The target is a MaoC domain protein dehydratase. The site considered here is a mostly helical patch of its surface, where acidic side chains lie beside hydrophobic ones.

Target sequence: MSTPSGPSSSPSADAFPVPADERSFEDYRPGAVYEFGSVTVSEEEIIVFASRYDPQSFHVDPVAAVQGPFGGLVASGWHTCALMMRQFAEHYLPTAASLGSPGVDEVRWLKPVRPGDRLHLRLEVLDTRLSRSDPRRGIVRTFAELVDELGEPVLSMTVVSLMRSREGAGEQPASPPASG

Starting design, a helical minibinder of 93 residues: MAELLLEYLKKFKKKVKRRLEGMLEESRRSGSEEDREKLEKVAEGYLALYQRLERHVRRKYDPRTELGRQKLEEIEEIQDYLREMLRIVRASR

Predicted structure:
Amino acid sequence: MSTPSGPSSSPSADAFPVPADERSFEDYRPGAVYEFGSVTVSEEEIIVFASRYDPQSFHVDPVAAVQGPFGGLVASGWHTCALMMRQFAEHYLPTAASLGSPGVDEVRWLKPVRPGDRLHLRLEVLDTRLSRSDPRRGIVRTFAELVDELGEPVLSMTVVSLMRSREGAGEQPASPPASG
Amino acid sequence: MAELLLEYLKKFKKKVKRRLEGMLEESRRSGSEEDREKLEKVAEGYLALYQRLERHVRRKYDPRTELGRQKLEEIEEIQDYLREMLRIVRASR
Repeated sequence: MSTPSGPSSSPSADAFPVPADERSFEDYRPGAVYEFGSVTVSEEEIIVFASRYDPQSFHVDPVAAVQGPFGGLVASGWHTCALMMRQFAEHYLPTAASLGSPGVDEVRWLKPVRPGDRLHLRLEVLDTRLSRSDPRRGIVRTFAELVDELGEPVLSMTVVSLMRSREGAGEQPASPPASG
Repeated sequence: MAELLLEYLKKFKKKVKRRLEGMLEESRRSGSEEDREKLEKVAEGYLALYQRLERHVRRKYDPRTELGRQKLEEIEEIQDYLREMLRIVRASR
């Protein structure tokens, strides 16, 4: 798997520096960039997902799809969102401190996803702030891209994540990561 | 999960049969070699698809279970249909 070039302003890291069960709001720092995860999308996965959730012909019928607008079978855009979210949850979100999400600010489907495509997650922490009404809670906005082997985004999403703060709870901050 | 693929196989089989029977009727009505060649190519495409689905099912599911057996039976039925369609189309040159 090739890693695309990161933003020129911040070097990327290939792992979050704090274990998932120890992460809290303070570990998410604006400007930090990560690239991690890997998923290959199979024809069968595309068909099964779409047969339930987005049963358009070019998502469920590989033969008819050849004559369709994409020239072949492509994954549902909603399947691509699910693939991004799996990588986001597995590699980035805290497991203990997560408080869910009120939504996303934007989703863009930028390039078709086809059987056999290899994709990985690239993301940047945009900004963070404590809740004004409850400083035990923080808000982290993340720009996330699922990218192909050429480094081109197939999906971009700005995710709003809610999570517990250590400092608002009076607990000691986690130790800084050794690198990155 | 296992139920989703079986549901797909049952439902999609009907769609494939309907499409190919419609194409066969159109080919016979027109007498067009282009329509006959298109039907042959589409039928070959579906046969190849079901061969890939069969490999997937044999890799992921135990054929001795009821659900594994049902998936393979659906695939075999439509493969037999597709082979017969191809025989008909190729004989009608």

The site comprises target residues E43, E44, I47, V48, S51 and R52, along with a second stretch of V60, D61, P62, V63 and A64. The binder faces it with helices 1 and 2. All structures and binding effects described here are computed, not measured. Each round makes one or more replacements in the reference, meaning the best design so far, and is judged against it.

Round 1. What happens with Y to F at position 46, in binder helix 2?

Result: Predicted binding is far weaker, and the starting design remains the reference. The tyrosine hydrogen bonds to target D61 and rests against D61 and V63, whereas the variant cannot be placed on the target with confidence. Phenylalanine lacks only the hydroxyl, which suggests that this group's bond to the carboxylate is an anchor.

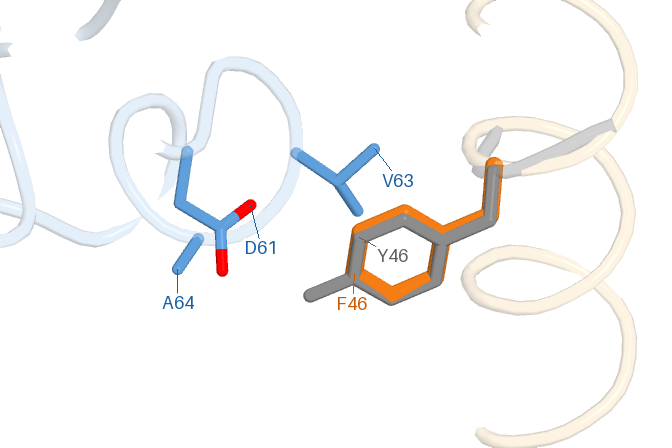
Y to F at position 46, overlaid on the earlier pose, with the old side chain gray, the new one orange and target D61, V63 and A64 blue. Throughout, dashed lines are the polar contacts of just the one model drawn; the text counts only contacts that most of the models share.

Round 2. How does L to F at position 49, also in helix 2, fare?

Result: It ranks better and becomes the reference. Leucine touches target P62, while the larger ring also reaches E43 and I47, probably filling the space between the site's two stretches. Elsewhere, binder K60 gains a salt bridge to target E44, and binder Y61 hydrogen bonds to and leans on that glutamate. Binder Y8 loses contact with target S51.

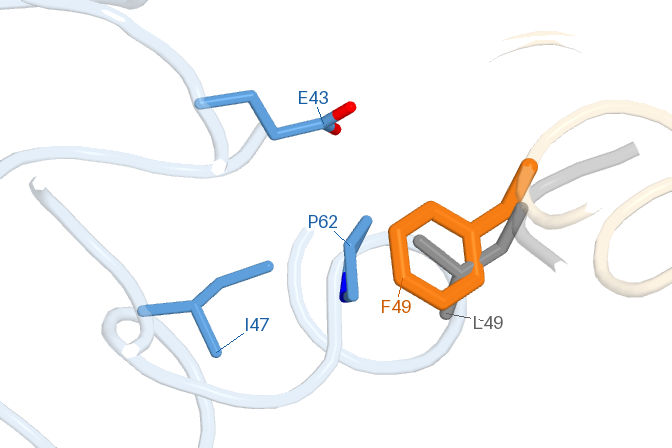
L to F at position 49, with target E43, I47 and P62.

Round 3. What comes of L to F at position 5, in helix 1, together with P to L at position 63, in a binder loop?

Result: The pair is predicted to be helpful, and both replacements enter the reference. Binder F5 meets target E44 and V48 as leucine did, perhaps covering them more fully. Neither residue at binder position 63 makes a lasting target contact, but this round cannot divide the credit.

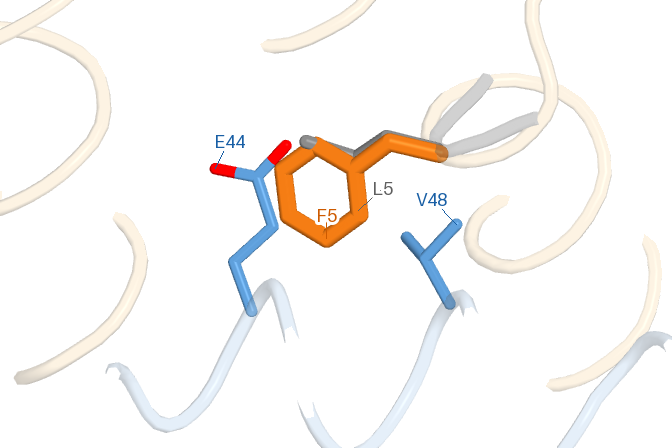
L to F at position 5, with target E44 and V48.

Round 4. What does H to V at position 56, in helix 2, do?

Result: It is predicted to be harmless but brings no gain, so the reference keeps histidine. Valine still touches target E44 but cannot make histidine's hydrogen bond, and binder Y61 stops packing against E44. That hydrogen bond appears dispensable when a compact side chain maintains the contact.

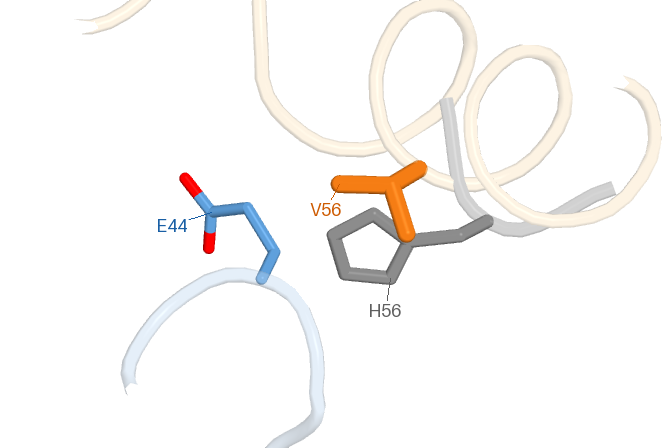
H to V at position 56, beside target E44.

Round 5. How do L to K at position 4 and Y to Q at position 8 affect the design?

Result: It ranks far worse, and both are discarded. In the reference, these helix 1 residues cover a largely nonpolar surface: L4 lies against target V48 and R52, while Y8 contacts I47 and hydrogen bonds to the backbone of V60. The variant has no reliable binding arrangement. Flexible polar side chains may suit this surface poorly, though neither replacement is tested alone.

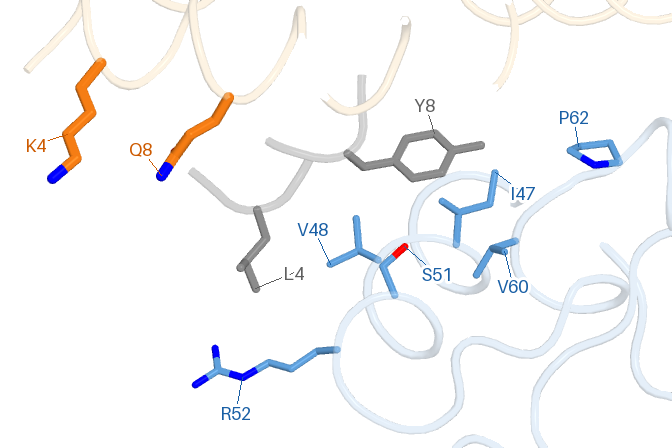
L to K at position 4 and Y to Q at position 8, overlaid on the earlier pose, with target I47, V48, S51, R52, V60 and P62.

Round 6. What follows from L to H at position 53 plus H to N at position 56, both in helix 2?

Result: The variant underperforms badly in silico and is dropped. Binder H53 hydrogen bonds to target E43, which leucine only grazed, but N56 loses hold of E44, and binder Y61 no longer packs there. New contacts from binder M1 to target E45 and V48, and from binder F5 to target I47, do not compensate. The cost could come from polarity at position 53, lost packing on E44, or both.

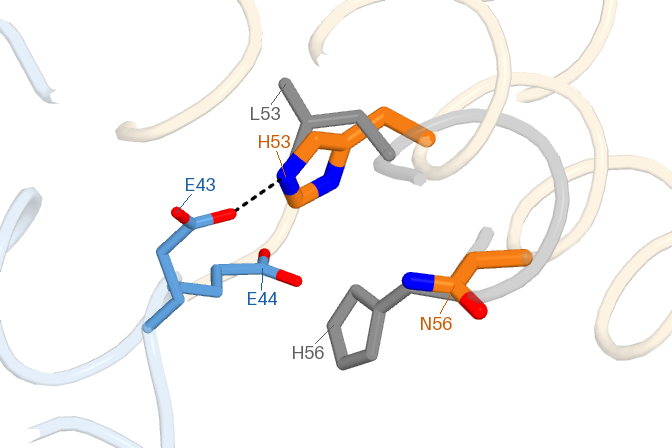
L to H at position 53 and H to N at position 56, with target E43 and E44.

Round 7. What is the effect of F to H at position 12, in helix 1?

Result: Predicted binding is much weaker, so F12 stays. The phenyl ring lies against target D61, and with histidine the binder's placement becomes uncertain. A smaller, more polar ring seems a poor substitute, even beside a charged target residue.

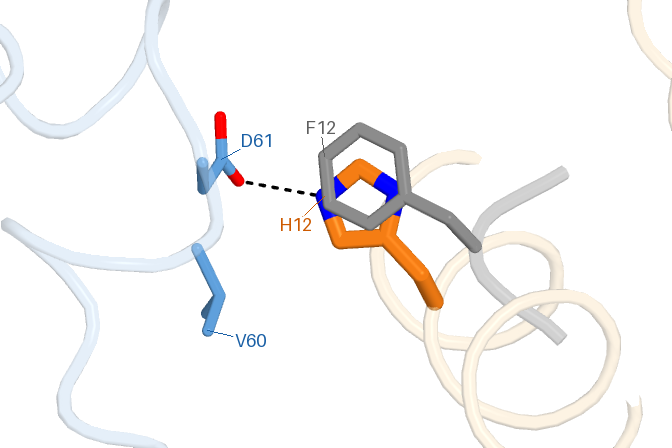
F to H at position 12, with target V60 and D61.

Round 8. What about V to T at position 42, in helix 2, with E to Q at position 74, in helix 3?

Result: The ranking is about the same, and neither is carried forward. Threonine resembles valine in shape and, like it, only brushes target V63. Binder position 74 has no persistent target contact with either side chain, consistent with both positions being peripheral.

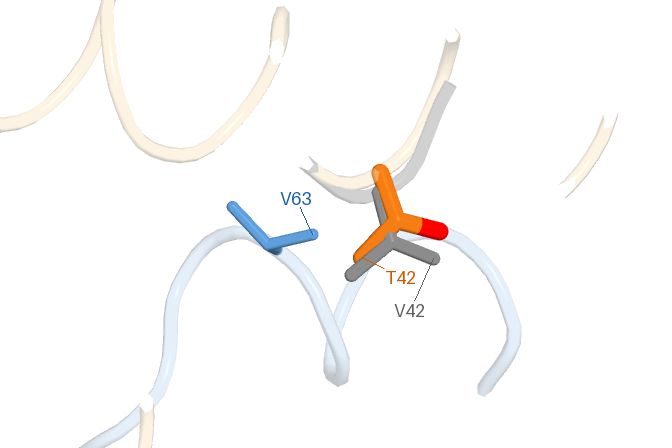
V to T at position 42, near target V63.

Round 9. How does the binder respond to R to N at position 52, in helix 2?

Result: The replacement is predicted to be very harmful and is not kept. Binder R52 forms a salt bridge with target E43, while asparagine makes no stable contact. It probably lacks both the reach and the positive charge that this glutamate favors.

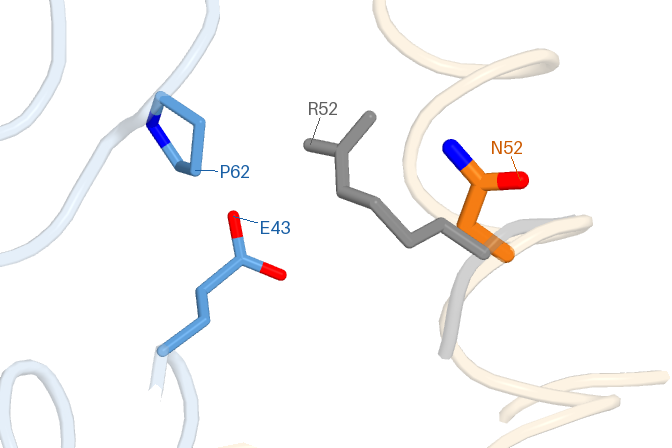
R to N at position 52, with target E43 and P62.

Round 10. What happens when Y to H at position 46 accompanies L to I at position 53?

Result: The design ranks far worse, leaving the reference unchanged. No dependable complex emerges to preserve the hold of binder Y46 on target D61 and V63, or the light touch of L53 on E43. Histidine can donate a hydrogen bond but may be too short to stand in for tyrosine. That fits round 1, although isoleucine may contribute too.

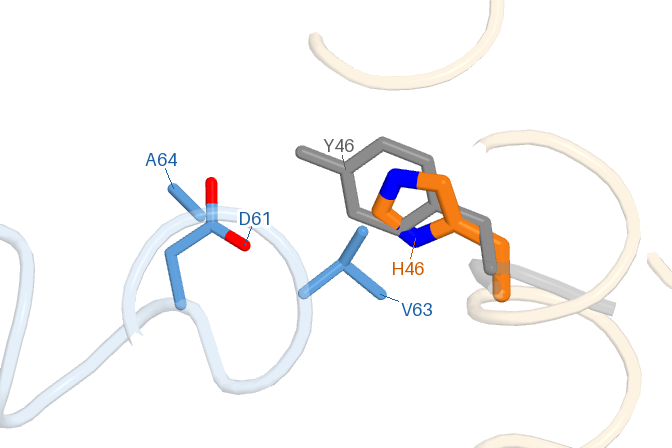
Y to H at position 46, with target D61, V63 and A64.

Round 11. What does H to Y at position 56 bring?

Result: Predicted binding is far weaker, and histidine is retained. Tyrosine contacts target E44 and V48 but gives up the hydrogen bond to E44. Binder Y8 regains target S51, yet binder L4 loses V48, F5 loses E44, and K60 loses its salt bridge to E44. Since valine is tolerated without the hydrogen bond, the likelier problem is a bulky ring disturbing its neighbors.

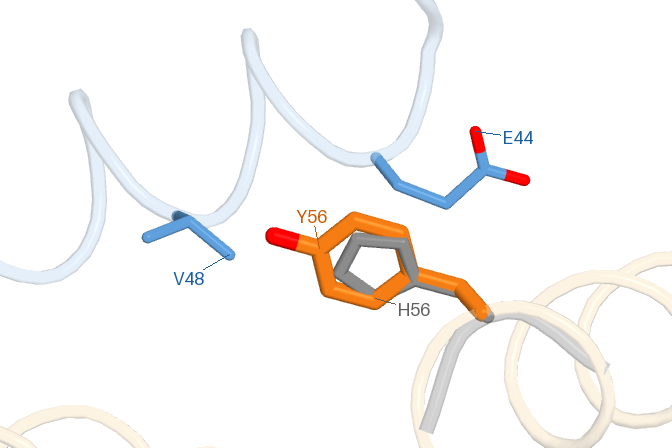
H to Y at position 56, with the old binder overlaid on the new pose and target E44 and V48 shown.

Round 12. How does F to N at position 12 compare with the reference?

Result: It underperforms by a wide margin in silico and is set aside. Without the ring that lay against target D61, the binder finds no convincing position. As with histidine, hydrogen bonding ability apparently cannot replace a broad nonpolar face here.

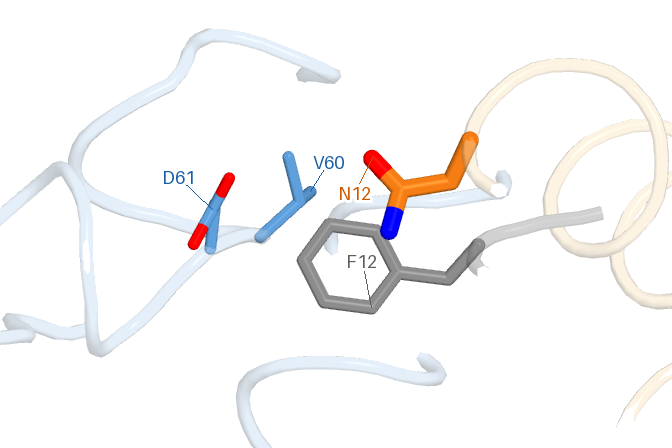
F to N at position 12, with target V60 and D61.

Round 13. What comes of combining F to L at position 49 with R to N at position 52?

Result: The combination ranks far worse, and the reference stands. It removes the ring spanning target E43, I47 and P62 along with the charge paired with E43, and the modelled placement becomes unreliable. Earlier rounds favor F49 and R52 individually, so both replacements plausibly cost something.

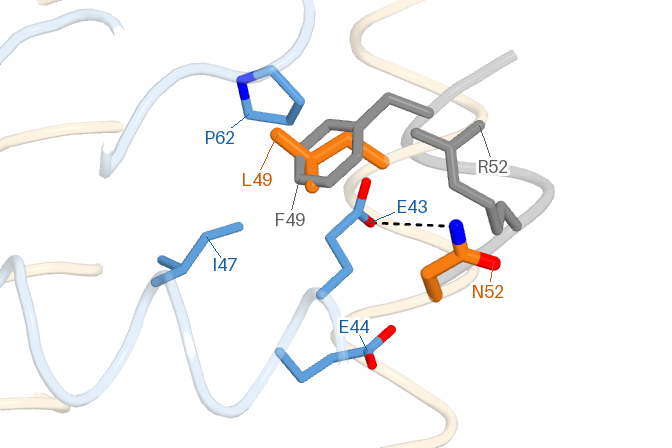
F to L at position 49 and R to N at position 52, with target E43, E44, I47 and P62.

Round 14. What is the effect of E to R at position 26, in helix 1?

Result: Predicted binding is essentially unchanged, and E26 stays. Neither side chain engages the target consistently. Although the site is acidic, adding positive charge this far from it seems to offer nothing.

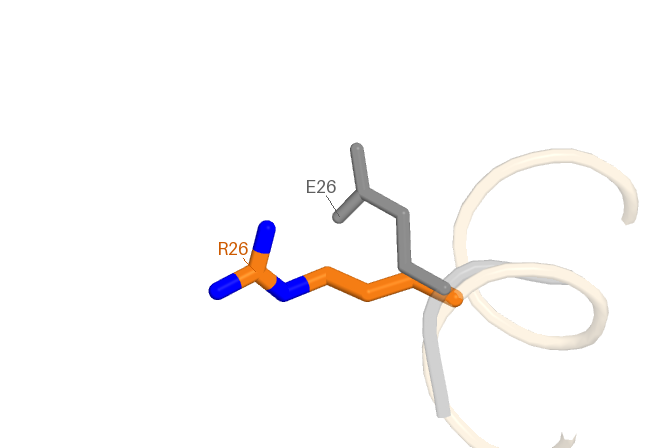
E to R at position 26, with no target residue near enough to draw.

Round 15. How does Y to T at position 46 fare?

Result: It is predicted to be strongly harmful, so tyrosine remains. The variant has no trustworthy fit to the target. Threonine carries a hydroxyl, but close to the backbone, probably too far away to reach target D61, and it offers no ring to lay against D61 and V63.

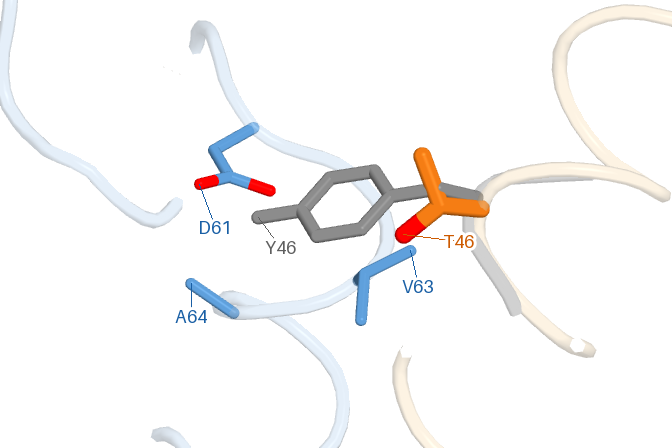
Y to T at position 46, overlaid on the earlier pose, with target D61, V63 and A64.

Round 16. What follows from F to L at position 5 together with F to H at position 12?

Result: The pair ranks much worse and is rejected. Binder L5 keeps the contacts with target E44 and V48, but H12 only skims V60 and D61, where phenylalanine packed against D61. Round 7 shows that this histidine alone can cause a large drop; the share due to leucine is unclear.

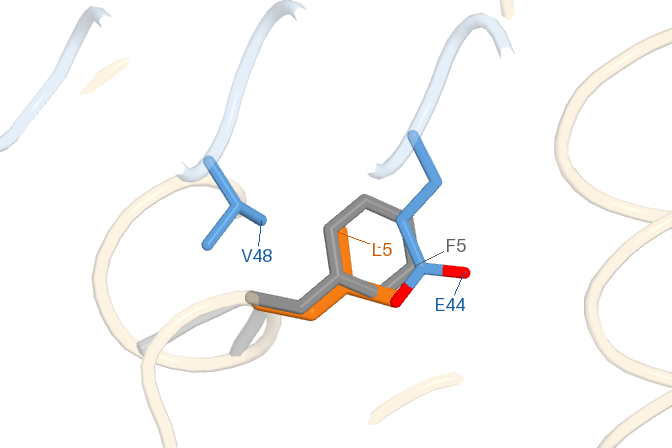
F to L at position 5, with target E44 and V48.

Round 17. What does F to V at position 5 do?

Result: Predicted binding falls sharply, and the reference keeps F5. The ring covers target E44 and V48, while the valine variant cannot be positioned reliably. A short, branched side chain may fail to reach that surface, and valine is also generally less favorable in a helix.

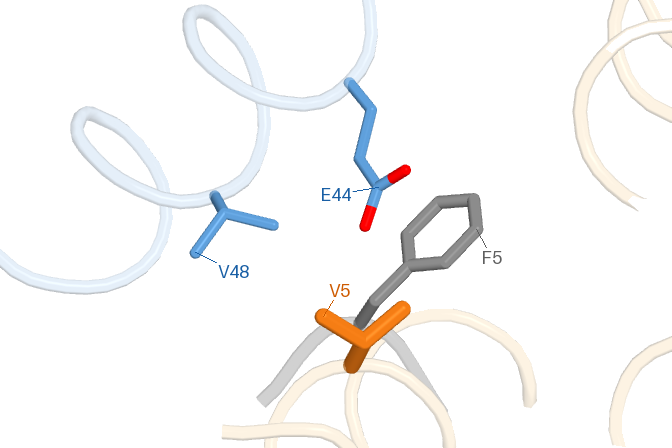
F to V at position 5, overlaid on the earlier pose, with target E44 and V48.

Round 18. What happens with L to M at position 53?

Result: The variant outperforms the reference in silico and takes its place. Leucine hardly reaches target E43, whereas methionine settles against it. The longer, flexible chain probably fits along the glutamate's nonpolar stem, leaving the charged tip available to binder R52.

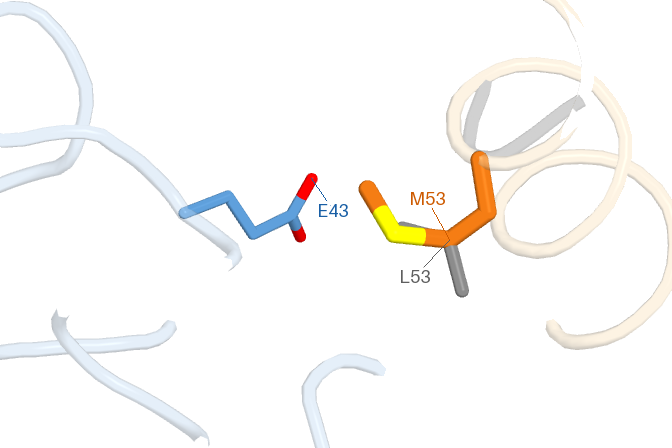
L to M at position 53, beside target E43.

The round 18 design is the best overall, ranking far better than the start, with a confidently predicted interface. It carries L to F at position 5, L to F at position 49, L to M at position 53 and P to L at position 63.

Final sequence: MAELFLEYLKKFKKKVKRRLEGMLEESRRSGSEEDREKLEKVAEGYLAFYQRMERHVRRKYDLRTELGRQKLEEIEEIQDYLREMLRIVRASR

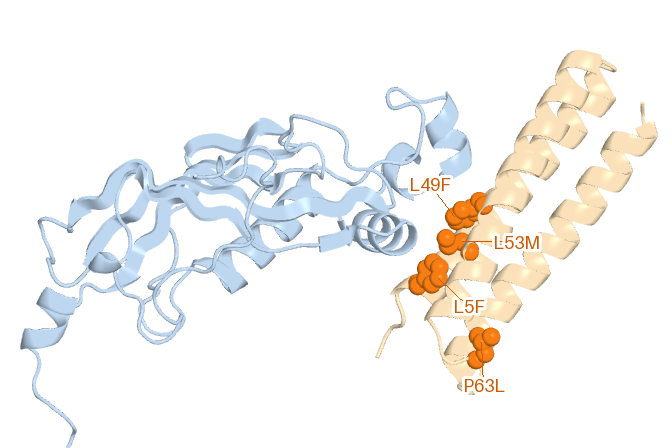
The whole final complex, with the target pale blue, the binder pale orange and side chains that differ from the start as orange spheres.

The predictions favor a binder that lays aromatic rings across this site and sets charged or hydrogen bonding partners at its acidic residues. Around target D61, they favor binder Y46, which combines a ring with a far-reaching hydroxyl, and the nonpolar ring of F12. Binder K15 also forms a salt bridge there in the final model, though it is never varied. Around target E43, they favor binder R52 for charge, M53 for packing and F49 for extending to I47 and P62.

On helix 1, a large hydrophobic residue is preferred at position 5, over target E44 and V48. Binder L4 and Y8 also appear worth keeping, though they are tested only together. Target E44 is further held by binder H56, K60 and Y61, with valine an acceptable alternative at position 56.

The changes to avoid, according to the predictions, are removing the hydroxyl or shortening the side chain at binder position 46, putting smaller polar residues at 12, shrinking 5 to valine, trading the arginine at 52 for a short neutral residue, and crowding 56 with a larger ring.